# Shaping a Nanobody Against a DUF1330 Protein

A proline lodged within a helix is the most distinctive residue of this site on a DUF1330 domain-containing protein. Its ring offers a small nonpolar platform on a surface that also holds acidic side chains, a loop and a few strand residues. Nothing here is measured: all structures and binding effects are computed predictions.

Target sequence: MTQTNAIILSFDADKAEEFERLFEKEVLPLWRRFKAEGKFVSASLTPVQDGNQGKRGVRDYILHVEVPSMSEHEAFDTNPDFTRFLPKAQEMQVAEPLVFLGQTLFQV

Starting nanobody (VHH): QLQLVESGGGLVQAGGSLRLSCTASGSTRLMGWFRQGPGKEREFVAYIVSSSGSTYYADSVKGRFTISRDNAKNTLYLQMNSLKSEDTAVYYCAALTRPLPGYFVWGKGTRVTVSS

Numbering runs sequentially along each chain, without an antibody scheme. Initially, binder Phe34, Phe104 and Trp106 gather around that proline, target Pro87. Binder Tyr103 lies against the target loop, and binder Arg29 forms salt bridges with target Glu74 and Asp77. Each candidate makes swaps in the reference, meaning the best binder so far.

## 1. Tyr47Ser + Phe104Gln

The model estimates that Tyr47Ser + Phe104Gln greatly diminishes binding. In the reference, binder Tyr47 hydrogen-bonds to the backbone of target Thr78 and rests on Pro80 and Thr83. Binder Phe104 covers target Leu86 and Pro87, while its backbone hydrogen-bonds to Gln90. Without these two rings the candidate cannot be placed reliably, though neither swap can be blamed alone.

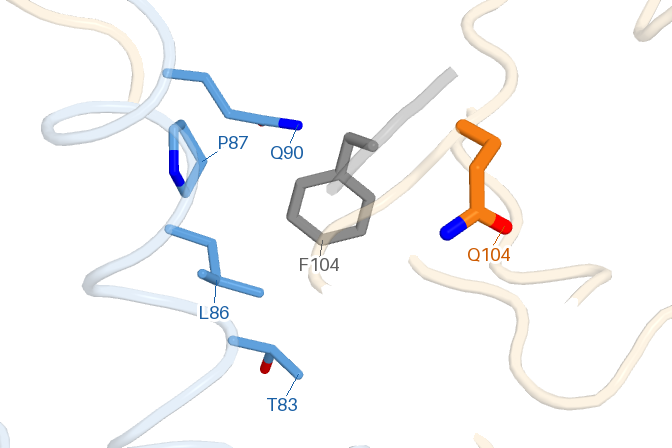
Phe104Gln, with the old side chain gray, the new one orange, and target Thr83, Leu86, Pro87 and Gln90 blue. Only one of the repeated predictions is pictured each time, with dashes for its possible hydrogen bonds; the discussion ignores those that don't recur across predictions.

## 2. Pro99Phe

For Pro99Phe, the predicted verdict is strongly detrimental. Binder Pro99 has no stable target contact, so lost contacts do not explain why the pose becomes uncertain. A bulky ring may disturb this binder loop in its present setting.

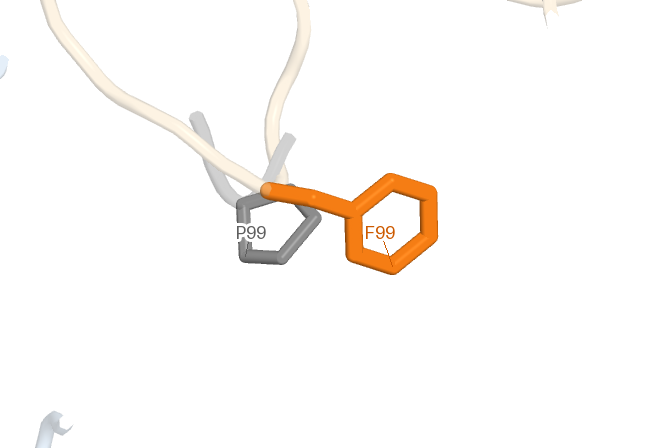
Pro99Phe overlaid on the reference pose, with no target residue near enough to draw.

## 3. Tyr47Gly + Tyr103Arg

Against the reference, Tyr47Gly + Tyr103Arg loses heavily on predicted binding. Binder Tyr103 normally lies across target Gln90, Gln93, Glu96 and Pro97. Arginine replaces that ring with a flexible, charged chain, while glycine removes the side chain contacting target Thr78, Pro80 and Thr83. No convincing complex emerges, and either swap could be responsible.

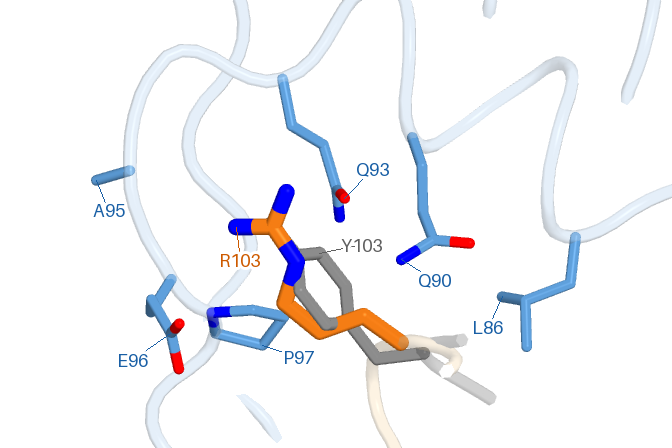
Tyr103Arg beside target Leu86, Gln90, Gln93, Glu96 and Pro97.

## 4. Tyr103Ser

Think of Tyr103Ser as a large downgrade to predicted binding. This swap isolates binder position 103, and the model finds no dependable pose. Serine keeps a hydroxyl but is probably too short to cover the target surface between Gln90 and Pro97.

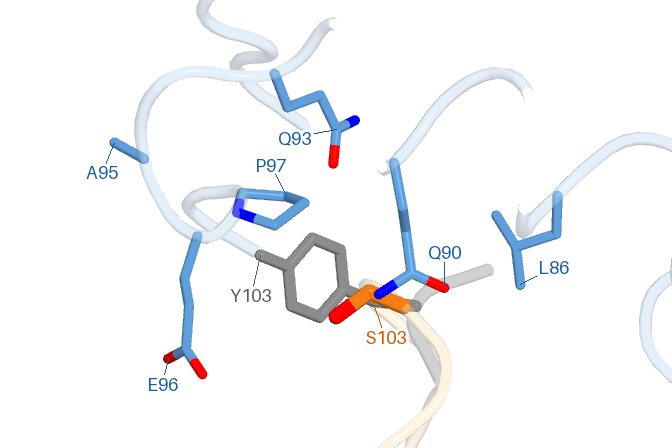
Tyr103Ser facing target Gln90, Gln93, Ala95, Glu96 and Pro97.

## 5. Ser51Asn + Phe104Asp

Modeling suggests that Ser51Asn + Phe104Asp sharply loosens binding. Binder Ser51 only grazes target Glu74, whereas binder Phe104 sits against target Leu86 and Pro87. A carboxylate on that nonpolar patch could explain the unresolved pose, although the pair does not isolate it.

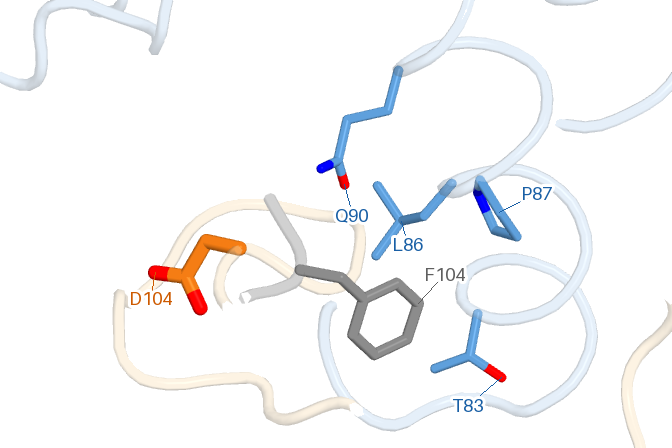
Phe104Asp overlaid on the reference pose near target Thr83, Leu86, Pro87 and Gln90.

## 6. Tyr56Phe

By the model's estimate, Tyr56Phe greatly weakens binding. Binder Tyr56 leans on target Pro80, and phenylalanine retains the ring, yet the candidate's placement becomes unreliable. The hydroxyl seems to matter for a reason the contacts do not reveal.

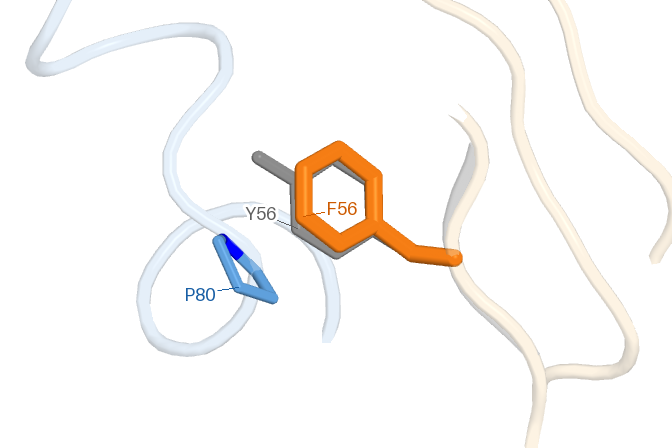
Tyr56Phe superimposed on the reference pose beside target Pro80.

## 7. Tyr103Glu

The computed verdict on Tyr103Glu is detrimental. The ring's contacts with target Gln90, Gln93, Glu96 and Pro97 give way to an uncertain pose. As with serine, lost aromatic surface is a plausible cause, though the contacts do not say why this penalty is milder.

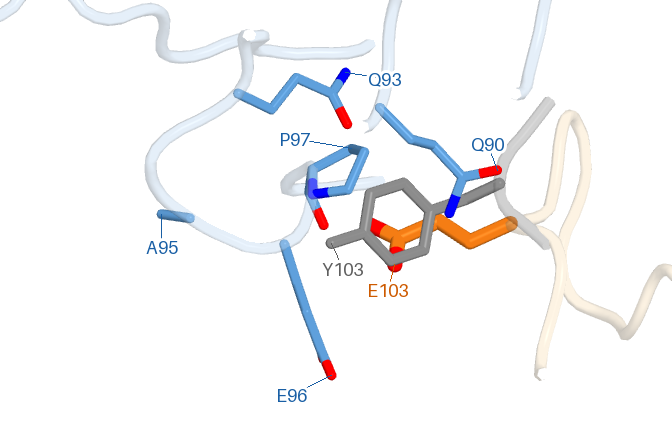
Tyr103Glu among target Gln90, Gln93, Ala95, Glu96 and Pro97.

## 8. Ser52Asp + Pro99Ser

Against the reference, Ser52Asp + Pro99Ser is predicted to win on binding. Binder position 52 makes no lasting target contact before or after, and the new Ser99 merely brushes target Val99. Elsewhere, binder Leu100 gains contact with target Pro97, while binder Arg29 releases target Asp77. Removing proline may let the loop settle differently, but neither swap earns sole credit. Both are carried forward.

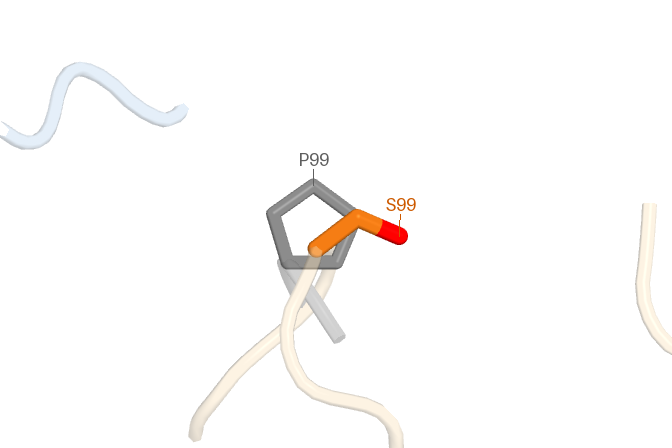
Pro99Ser, with no target residue close enough to appear.

## 9. Tyr103Phe

Regard Tyr103Phe as a major downgrade to predicted binding. Phenylalanine could in principle cover target Gln90, Gln93, Glu96 and Pro97 as tyrosine does, but no trustworthy pose results. Binder position 103 therefore appears to need both ring and hydroxyl, although no hydrogen bond to the target accounts for the latter.

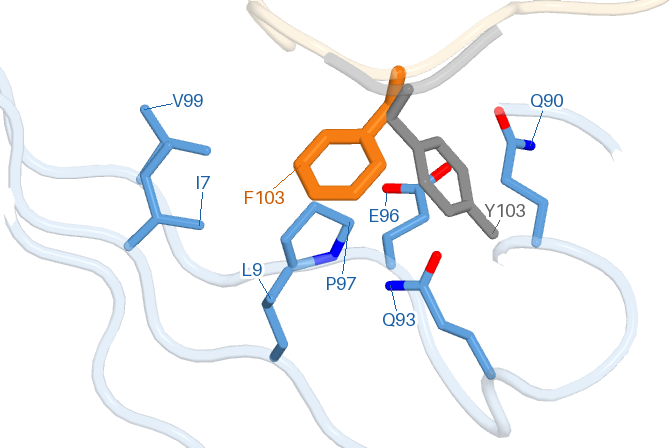
Tyr103Phe overlaid on the reference pose among target Ile7, Leu9, Gln90, Gln93, Glu96, Pro97 and Val99.

## 10. Arg29Lys + Tyr47Ser

The modeled complex suggests that Arg29Lys + Tyr47Ser tightens binding. Binder position 29 stays positive, but its salt bridge moves from target Glu74 to Asp77. Binder Ser47 gives up tyrosine's contacts with target Thr78, Pro80 and Thr83, while binder Tyr57 gains a backbone hydrogen bond to target Arg84. The smaller residue may allow the nanobody to reseat. Both swaps enter the reference.

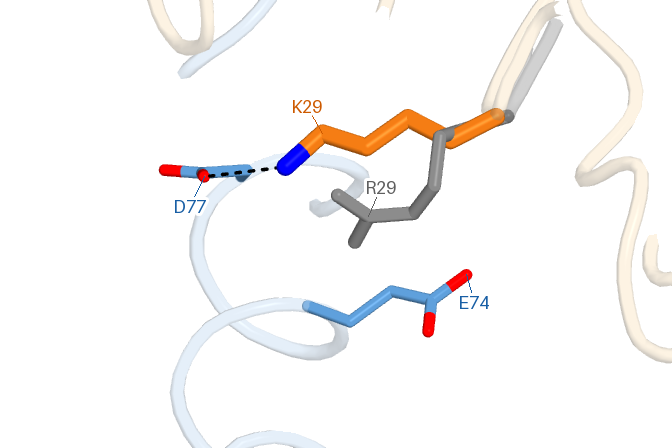
Arg29Lys beside target Glu74 and Asp77.

## 11. Ser51Lys + Ser99Tyr

The model estimates that Ser51Lys + Ser99Tyr leaves binding about the same. In the current reference, binder Ser51 hydrogen-bonds to target Glu74; lysine only skims target Ser71 and Glu74, forming no salt bridge. Binder Tyr99, like serine, hardly meets target Val99, and binder Leu100 loses contact with target Pro97. Neither swap is kept.

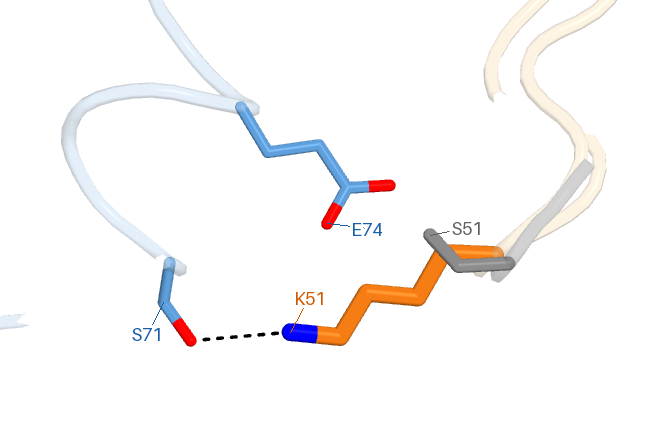
Ser51Lys near target Ser71 and Glu74.

## 12. Val49Leu + Gly102Glu

For Val49Leu + Gly102Glu, the predicted verdict is severely detrimental. Binder Val49 rests against target Thr78, and binder Gly102 lightly touches target Phe82 and Leu86. With both enlarged, no clear pose survives. Glutamate might crowd that nonpolar surface or repel target Asp77, but leucine could also be too bulky.

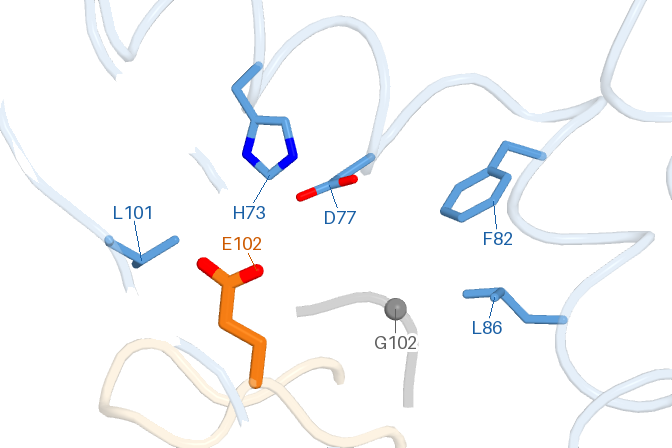
Gly102Glu overlaid on the reference pose amid target His73, Asp77, Phe82, Leu86 and Leu101.

## 13. Ser51His + Ser99Met

Against the reference, Ser51His + Ser99Met likely ties on predicted binding. Binder His51 trades serine's hydrogen bond to target Glu74 for a glancing contact, and binder Met99 remains at the fringe of target Val99. Both positions appear tolerant in this background, perhaps because they are peripheral. The reference stands.

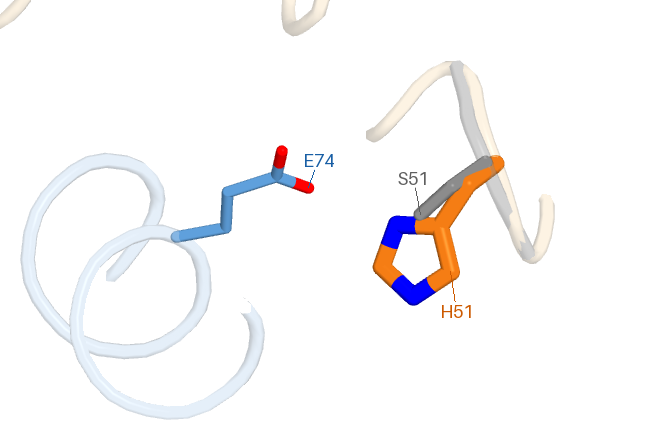
Ser51His next to target Glu74.

## 14. Ser47Tyr

Think of Ser47Tyr as a downgrade to predicted binding. The restored tyrosine recovers its hydrogen bond to the target Thr78 backbone and its contacts with Pro80 and Thr83, but binder Tyr57 loses its bond to target Arg84. This isolated reversal shows that added contacts need not help: the ring may hold the nanobody in a less favorable orientation. Binder Ser47 stays.

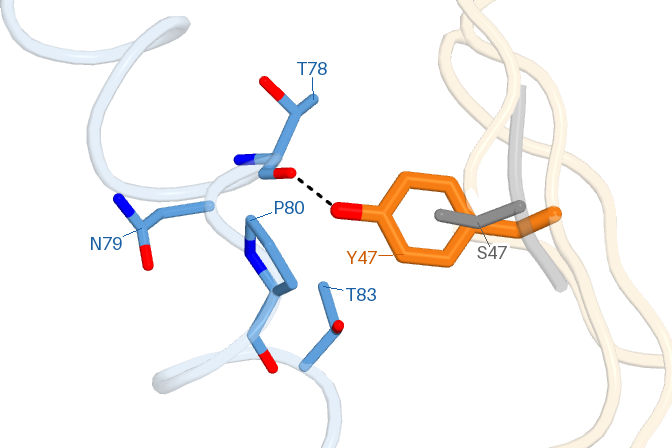
Ser47Tyr beside target Thr78, Asn79, Pro80 and Thr83.

## 15. Lys29Tyr

The modeled complex indicates that Lys29Tyr tightens binding. Lysine's salt bridge to target Asp77 becomes a hydrogen bond, and tyrosine lies against both Glu74 and Asp77. Binder Leu96, Arg98 and Pro101 gain contacts with target Asp77, Glu74 and Met70, respectively, although binder Tyr57 loses its bond to target Arg84. Broader packing apparently outweighs the lost charge pair. This candidate becomes the reference.

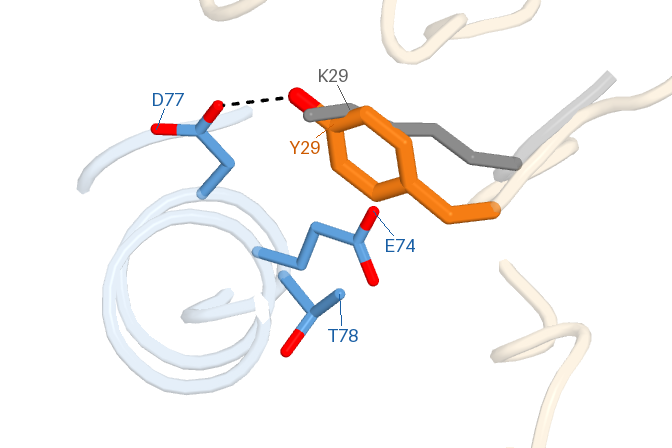
Lys29Tyr with target Glu74, Asp77 and Thr78.

## 16. Tyr103Phe + Phe104Arg

The model estimates that Tyr103Phe + Phe104Arg greatly diminishes binding. The two original binder rings span the target from Thr83 and Pro87 to Pro97, and their replacements yield no reliable complex. Arginine probably suits the nonpolar patch poorly, but Tyr103Phe alone is already damaging in candidate 9, so arginine's share is unknown. Both swaps are discarded.

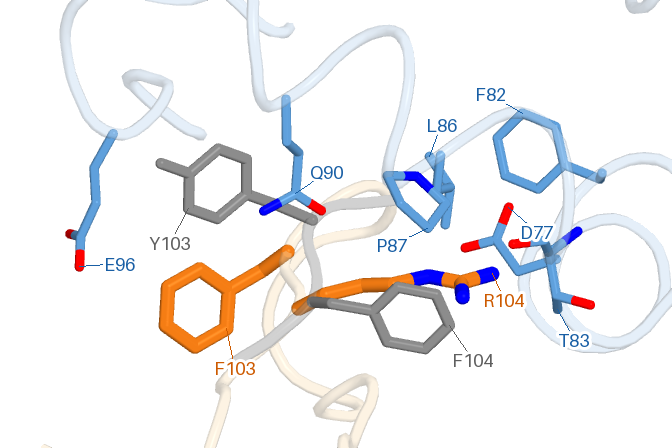
Tyr103Phe + Phe104Arg overlaid on the reference pose near target Thr83, Leu86, Pro87, Gln90 and Glu96.

## What the target asks of a binder

The best design is candidate 15, which carries Arg29Tyr + Tyr47Ser + Ser52Asp + Pro99Ser. Its interface is modeled with confidence, and it is predicted to bind far better than the start.

Final sequence: QLQLVESGGGLVQAGGSLRLSCTASGSTYLMGWFRQGPGKEREFVASIVSSDGSTYYADSVKGRFTISRDNAKNTLYLQMNSLKSEDTAVYYCAALTRSLPGYFVWGKGTRVTVSS

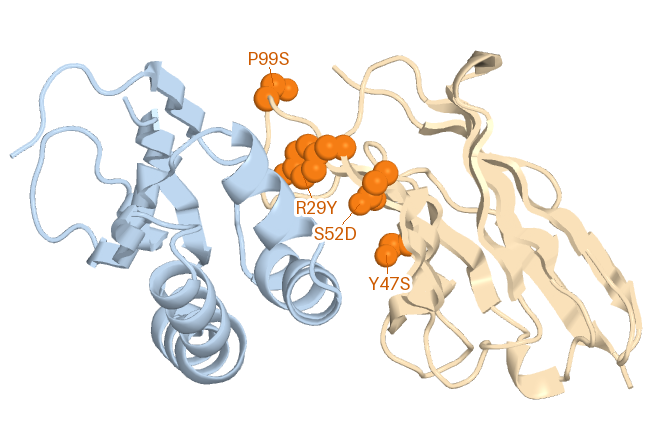
The final complex, with the target pale blue, the binder pale orange, and side chains that differ from the start as orange spheres.

The predictions favor an aromatic core: binder Phe34, Phe104 and Trp106 around target Pro87, binder Tyr103 across target Gln90 and the adjoining loop, and binder Tyr56 on target Pro80. At both tyrosines, even phenylalanine is disfavored.

On the acidic helix, they favor packing combined with polar bonds. Binder Tyr29 and the Gly102 backbone hydrogen-bond to target Asp77, while binder Arg98 forms a salt bridge with target Glu74. Nonpolar side chains complete the fit, with binder Leu30 and Val49 on target Thr78, and binder Pro101 against target Met70, His73 and Val99.

Serine is preferred to tyrosine at binder position 47 where compared directly, and positions 51 and 99 accept variety in the improved background, despite the early failure of Pro99Phe. The predictions argue most clearly against replacing binder Tyr56 or Tyr103. On the evidence of paired swaps only, they also discourage polar or charged residues at binder position 104 and larger ones at 49 and 102.